# Fitting a minibinder to an AbiEii/AbiGii family protein

A phenylalanine stands out on one helix of the target, among isoleucines and other nonpolar residues, while arginines and lysines mark a more polar part of the site. The target is a nucleotidyl transferase AbiEii/AbiGii toxin family protein from uncultured Sphaerochaeta sp., possibly just one domain of it.

Target sequence: MNLKELTEQERVDIQSFISETFPAMPFSTRPFTVKIVPAARTFLEKAFLLHEEFHKPTSEMRTNRMSRHLYDLEKMMDTPIAHKAIQDRNLYNEIVTHRKKYIGLKGFDYASLAPEHTNFIPPTAISHHWKRDYQAMRENIIYGPSIDYETLIKRIRILNVRFNQSAMVIKIE

Starting binder, 79 residues: SPNLEFAAALIQYLADNAEGILSGMLKQGASIKQFVKLMIKTIRHFLKPRVSKKLLKRYEREQKEYFTKFAEQYVKENQ

Predicted complex (target, then binder):
């Protein structure tokens, strides 16, 4: 008996439909501010948003309601969508170009978003503030089991290595 | 038929992930009825362009019964 398995794109389409159909659920892990953005783009943009934030002077770094992006990345990091997004050089470069054009952070070097240079690990200097923000999110927005901040950061370090190592992968058809 | 093969794969995929979807929805305050509605709405959305109206209604009826029984059993076992 030959059972068809869904393709990655078919799974993505189904997952996106489910997520969009219940965006008004009070405790969705996906932001309701997404304006019909594919999951792969959203995943990469969260990593880039964090990288950009952590390359600001410490006094300018935002903390309030920012830790959700770490949570969202951890929830997505082991999905086929995330693995594929990290390796999709055309999508990656398109997003970097778009962010440079439309966000254009003053003093920020957009070449630093290259996979080998990407760093979205919260600096030690702000860890206390980000841990408190994450705890507030766990108490007020996330219902049900969630990992603690230290475990979250351990997982985010693993993900960051995946970004950095993707620069060394030979393009495969 | 590729459309019937897709329908079977979609239905199996939803069944395989039903526990995770239901558990997450219940934790967010959703009801069994809302869970079943989500499953059926997903089936309708992806199968409407692929199968006849008659077959679609059969899938919806059969899967509504399945996911309702699944959700009731899940809640019973986890209370």
């Amino acid at each position: 008996m030959n059972l068809k398995e869904l393709t990655e794109q078919e799974r993505v389409d189904i997952q996106s439909f489910i997520s969009e159909t219940f965006p008004a659920m009070p405790f969705s892990t996906r932001p309701f501010t997404v304006k019909i953005v594919p999951a792969a783009r959203t995943f990469l943009e969260k990593a880039f948003l964090l990288h950009e934030e952590f390359h600001k002077p410490t006094s300018e770094m935002r903390t309030n309601r920012m830790s959700r992006h770490l949570y969202d990345l951890e929830k997505m990091m082991d999905t086929p969508i995330a693995h594929k997004a990290i390796q999709d050089r055309n999508l990656y470069n398109e997003i970097v170009t778009h962010r440079k054009k439309y966000i254009g952070l003053k003093g920020f070097d957009y070449a630093s978003l290259a996979p080998e240079h990407t760093n979205f690990i919260p600096p030690t200097a702000i860890s206390h503030h980000w841990k408190r923000d994450y705890q507030a999110m766990r108490e007020n927005i996330i219902y049900g089991p969630s990992i603690d901040y230290e475990t979250l950061i351990k997982r985010i370090r693993i993900l960051n290595v995946r970004f950095n190592q993707s620069a060394m992968v030979i393009k495969i058809e | 038929s590729p459309n019937l093969e897709f329908a079977a794969a979609l239905i199996q995929y939803l069944a395989d992930n039903a526990e995770g979807i239901l558990s997450g929805m219940l934790k967010q305050g959703a009801s069994i009825k809302q869970f079943v509605k989500l499953m059926i709405k997903t089936i309708r959305h992806f199968l409407k362009p692929r199968v006849s109206k008659k077959l679609l209604k059969r899938y919806e009826r059969e899967q509504k019964e399945y996911f309702t029984k699944f959700a009731e059993q899940y809640v019973k076992e986890n209370q």

Every structure and outcome here is computed, and none has been measured. Each candidate is made from the parent, meaning the best design so far, and compared with it. The first parent is the starting binder, which cannot be placed on the target with confidence.

## L10F and F46D

What happens with a phenylalanine on binder helix 1 and an aspartate on helix 2?

Result: L10F with F46D is a predicted loss. One position gains a ring while the other trades its ring for a charge, but neither design has a reliable pose to explain the outcome.

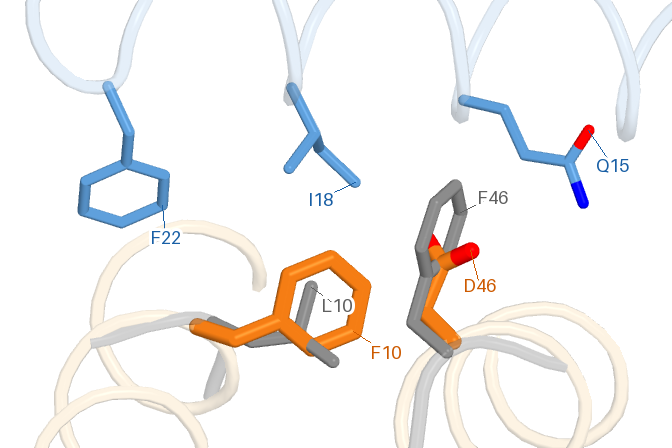
L10F and F46D near target Q15, I18 and F22, with old side chains in gray, new ones in orange and target residues in blue. Each close-up shows one of several predicted models, with close polar atoms joined by dashes; only those that persist from model to model count as bonds in the text.

## E5S and T42Y

How does the binder fare with serine early in helix 1 and tyrosine in helix 2?

Result: E5S with T42Y is expected to reduce affinity. The pair removes a negative charge and adds a bulky ring. The binder's placement remains uncertain, so no contact can be blamed.

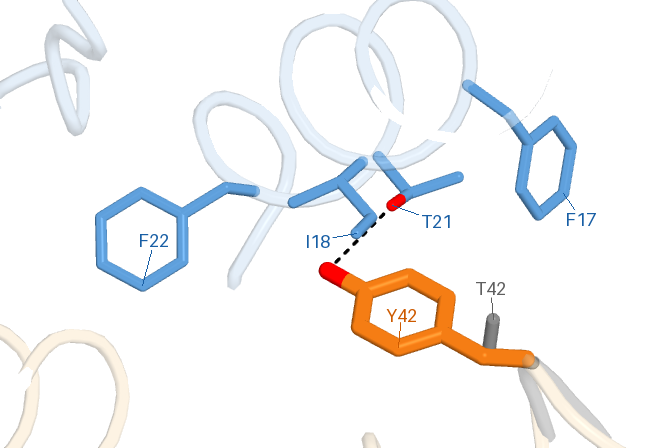
T42Y with target F17, I18, T21 and F22.

## L10Y and F46Y

What does tyrosine do at binder positions 10 and 46?

Result: The L10Y, F46Y candidate is expected to be a weaker binder. Both nonpolar positions acquire a hydroxyl, which generally needs a partner if buried. Whether these are buried is unresolved.

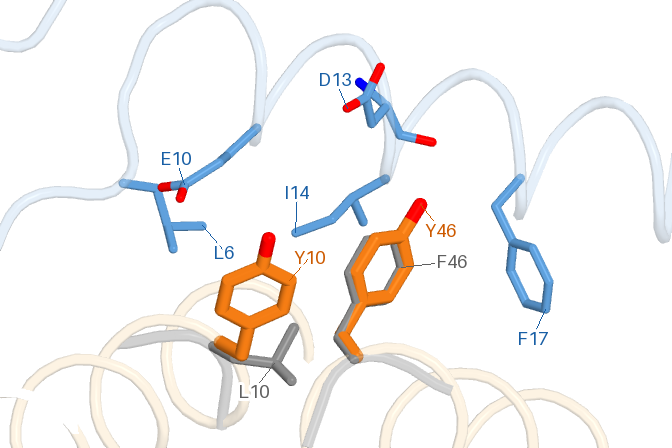
L10Y and F46Y with target L6, E10, D13, I14 and F17.

## T42G

What if binder position 42 loses its side chain?

Result: T42G gives a predicted loss. Glycine tends to loosen helices and may do so in helix 2, though there are no dependable contacts to interpret.

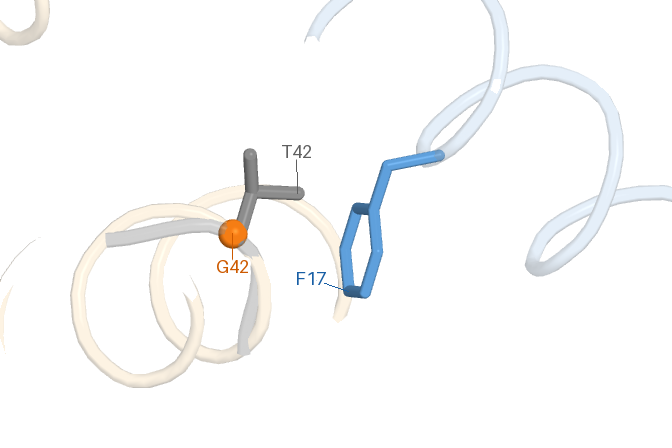
T42G beside target F17.

## L14Y and Q28E

How does binder helix 1 respond to an added ring and an added acid?

Result: Together, L14Y and Q28E are expected to reduce affinity. The candidate has no settled position on the target, leaving the cause open.

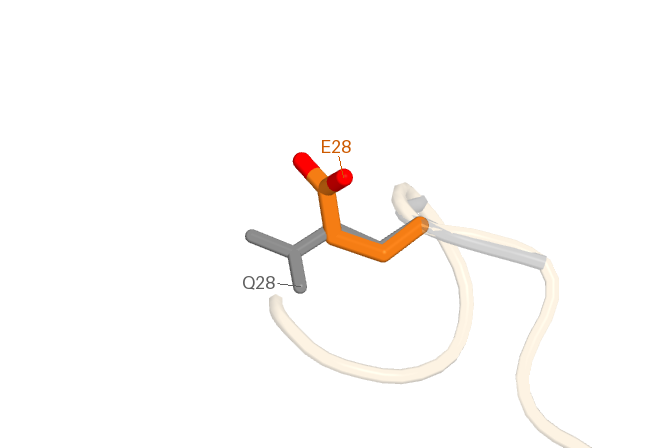
Q28E, with no target residue near enough to be drawn.

## A9Y and T42W

What follows when two small binder side chains become large aromatics?

Result: A9Y with T42W is a predicted loss. Helices 1 and 2 both offer more surface for packing, yet no trustworthy pose emerges.

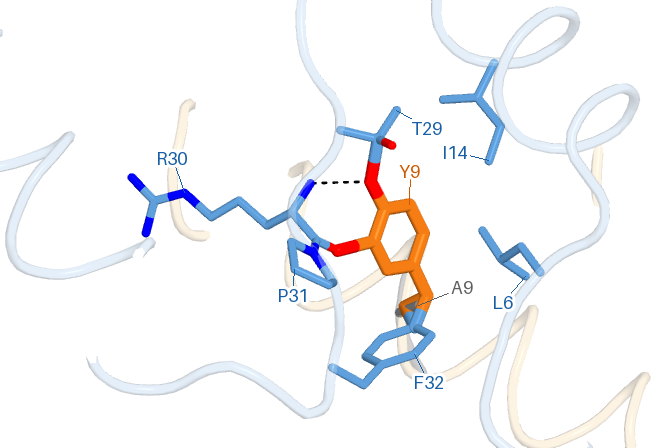
A9Y with target L6, I14 and T29 through F32.

## E5T and F46N

What is the effect of neutral, polar side chains at binder positions 5 and 46?

Result: With E5T and F46N, the design is expected to be a weaker binder. Helix 1 loses a charge and helix 2 a ring, but the modelled complex is too uncertain to say which matters.

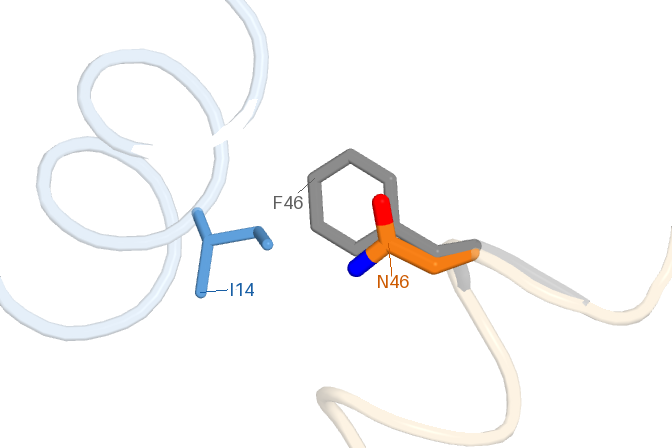
F46N beside target I14.

## F46R

How does arginine compare with phenylalanine in binder helix 2?

Result: F46R is expected to reduce affinity. Made alone, this mutation suggests that position 46 suits a nonpolar ring better than a flexible positive side chain, although neither pose is firm enough to show why.

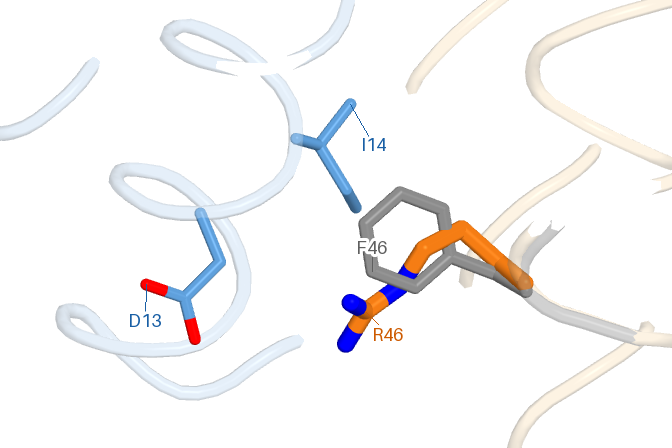
F46R with target D13 and I14.

## I21V and H45L

What comes of a shorter side chain in binder helix 1 and a leucine in helix 2?

Result: I21V with H45L brings a predicted loss, and the starting binder remains the parent. Valine removes one carbon and leucine replaces a polar ring, with no reliable contacts to account for the outcome.

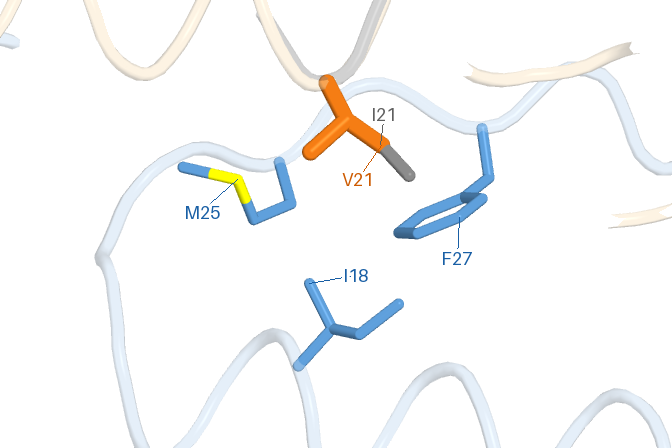
I21V with target I18, M25 and F27.

## I21F and S23Q

What happens when two nearby side chains on binder helix 1 grow?

Result: I21F with S23Q is a predicted gain, and this candidate becomes the parent. The binder now takes a defined position. Its F21 rests against target I18, M25 and F27, while its Q23 hydrogen-bonds to the backbone of target G104. The ring plausibly fills a nonpolar patch, and glutamine may span a gap that serine cannot. Since they arrive together, neither can take sole credit.

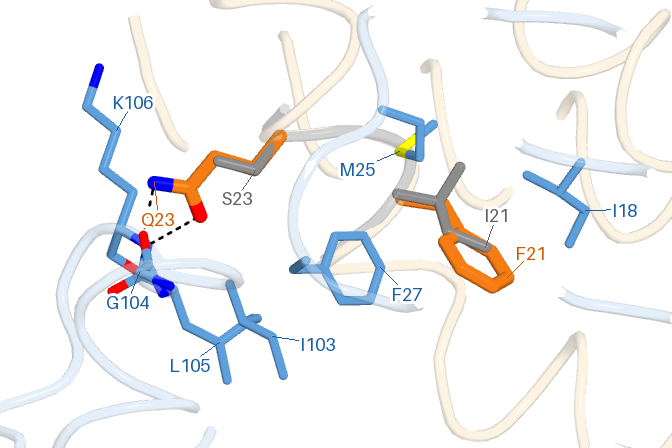
I21F and S23Q with target I18, M25, F27 and I103 through K106.

## A30K and E77S

What do a lysine in a binder loop and a serine in helix 3 change?

Result: A30K with E77S is expected to enhance affinity greatly, and both are carried forward. Binder K30 touches target F22, as alanine did. Binder S77 keeps the contact with target E60 and adds a hydrogen bond to it, so the mutation may relieve repulsion between two acids.

Elsewhere, binder I11 now meets target R65, binder Q12 hydrogen-bonds to target H69, and the backbone of binder A15 hydrogen-bonds to target R62. The binder seems better seated on the polar region, though each mutation's share is unknown.

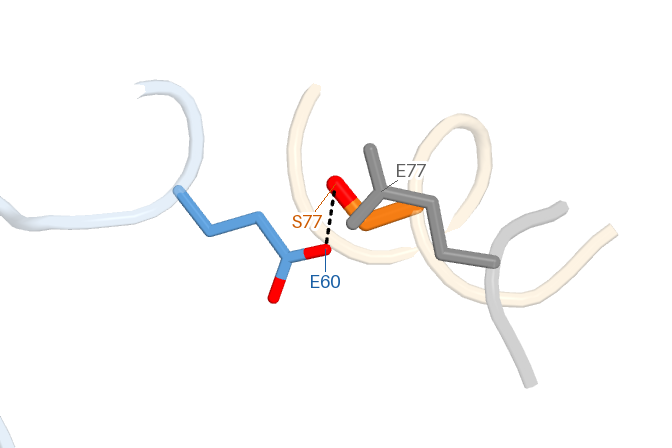
E77S beside target E60.

## E19K and K41Y

How does a charge reversal in binder helix 1 combine with a tyrosine in helix 2?

Result: E19K with K41Y is a large predicted loss. In the parent, E19 forms a salt bridge with target K56 and touches L105, despite lying near the target's acidic E53. Binder K41 lies against target F17. The candidate can no longer be placed reliably. Lysine at 19 may repel K56, but the ring at 41 could also disturb the fit.

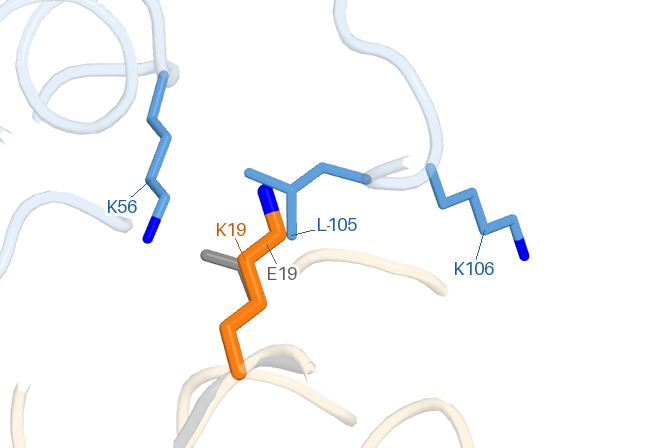
E19K with target K56, L105 and K106.

## Q63E

What if an amide on binder helix 3 becomes an acid?

Result: The Q63E candidate is expected to be a much stronger binder and becomes the parent. Binder Q63 hydrogen-bonds to target R65, whereas E63 forms a salt bridge with it. The two side chains have nearly the same shape and nothing else is mutated, so charge pairing is the likely reason.

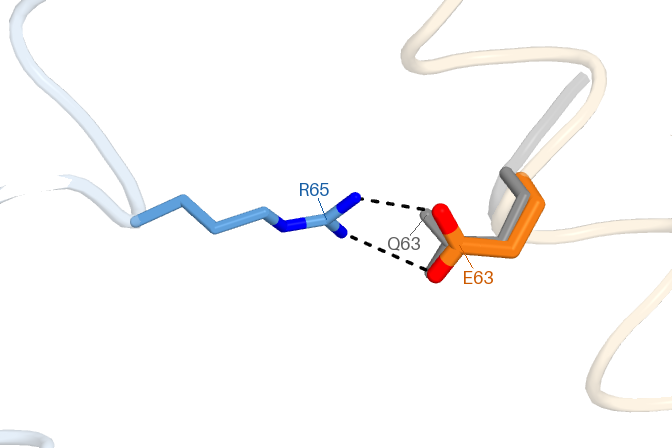
Q63E beside target R65.

## L10A and Q12P

What do alanine and proline do within binder helix 1?

Result: L10A and Q12P are expected to reduce affinity sharply. The parent's L10 contacts target I14. Its Q12 lies against target R68 and H69 and hydrogen-bonds to H69 and the R65 backbone. The candidate's placement is uncertain. Alanine shortens a nonpolar side chain, while proline removes the side-chain amide and can bend a helix, so either could be responsible.

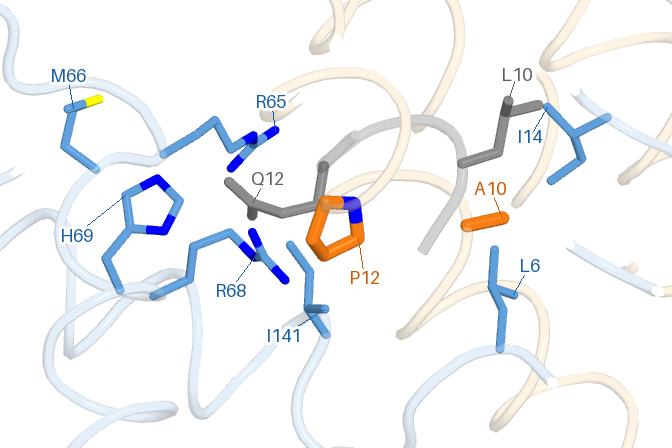
L10A and Q12P with target residues including I14, R65, R68 and H69.

## A18L and L38I

How does the binder respond to more bulk in helix 1 and different branching in helix 2?

Result: A large predicted loss follows from A18L with L38I. In the parent, A18 only grazes target R62, and L38 sits against target T21. The candidate has no dependable pose. Leucine may crowd R62, or isoleucine, which branches closer to the backbone, may fit poorly against T21.

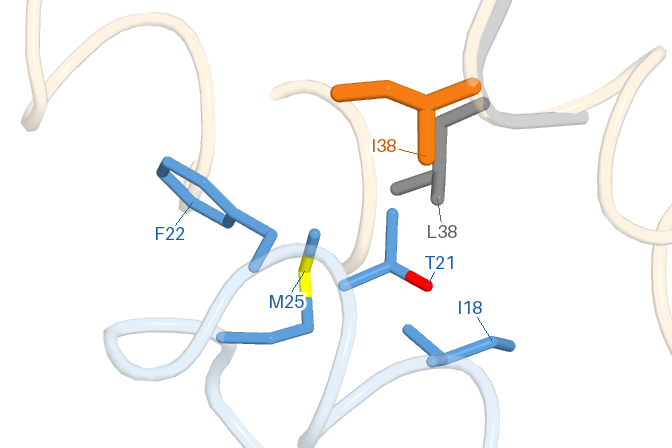
L38I with target I18, T21, F22 and M25.

## H45L and F46Y

What happens when neighbours on binder helix 2 become leucine and tyrosine?

Result: The H45L, F46Y candidate is expected to be a much weaker binder. Binder L45 touches target F17, as histidine does. Binder Y46 retains contact with target I14 and F17, but exchanges packing against D13 for a hydrogen bond to its backbone.

Binder A9 and L38 gain contacts with target E5 and F22, respectively, while binder F21, Q23 and T42 lose their packing against target M25, L105 and I18. A shift across the interface may outweigh the new hydrogen bond, since the local contacts alone do not explain the outcome.

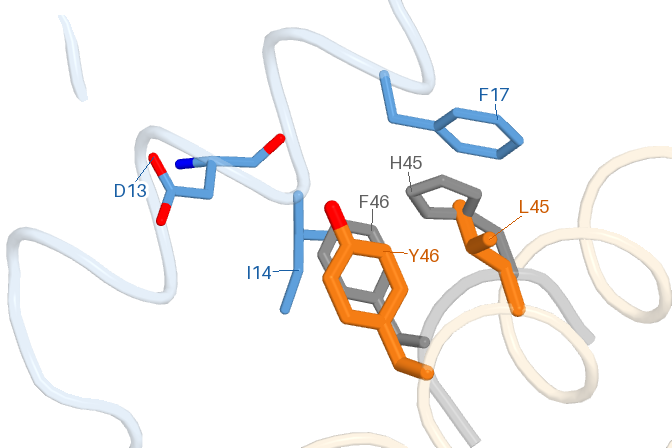
H45L and F46Y with target D13, I14 and F17.

## E19M and Q23S

What if binder helix 1 takes methionine at 19 and returns to serine at 23?

Result: E19M with Q23S is expected to reduce affinity greatly. Methionine cannot reproduce E19's salt bridge with target K56. The parent's Q23 lies against target L105 and K106 and hydrogen-bonds to the backbones of G104 and K106, which serine may be too short to reach. With the candidate's pose unresolved, both explanations remain inferences.

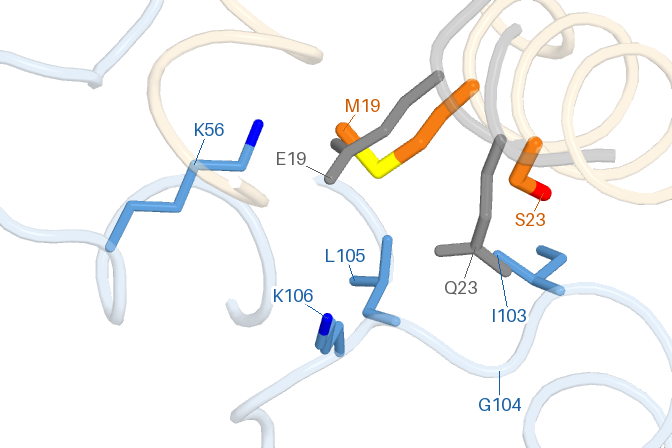
E19M and Q23S with target K56 and I103 through K106.

## What this target wants from a binder

The best design carries I21F, S23Q, A30K, Q63E and E77S. It has a confidently modelled interface and is expected to be a much stronger binder than the start.

Final sequence: SPNLEFAAALIQYLADNAEGFLQGMLKQGKSIKQFVKLMIKTIRHFLKPRVSKKLLKRYEREEKEYFTKFAEQYVKSNQ

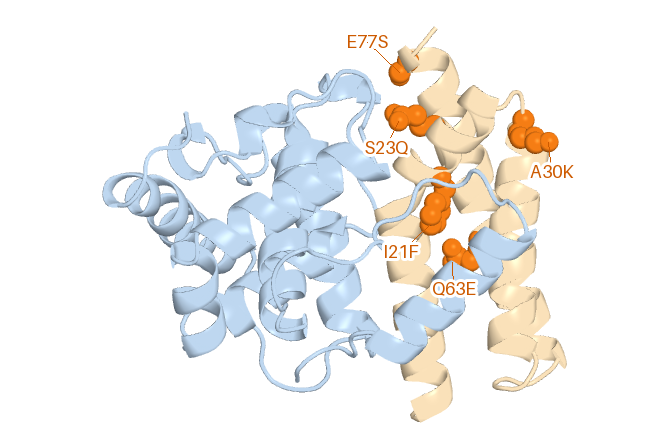
The final complex, with the target in pale blue, the binder in pale orange and side chains that differ from the start as orange spheres.

The predictions favor nonpolar side chains over the target's hydrophobic region. Binder F21 meets target I18, M25 and F27, binder L10 and Y13 cover target I14, and binder M25 touches target F22 and M25. Target F17, the prominent helical phenylalanine, is surrounded by binder K41, T42, H45 and F46. Every candidate that replaces F46 or T42 is a predicted loss, although only F46R and T42G are tested alone.

On the polar region, the predictions favor matched charges and long hydrogen-bonding side chains. The clearest case is an acid at binder position 63 facing target R65. Paired mutations give less direct support for an acid at 19 facing target K56, glutamine at 12 by target H69, glutamine at 23 by the target's G104 loop, and a small, neutral polar residue at 77 beside target E60.

They argue against glycine at binder position 42 and arginine at 46 and, more tentatively, against proline at 12, extra bulk at 18 and shorter side chains at 10, 21 or 23.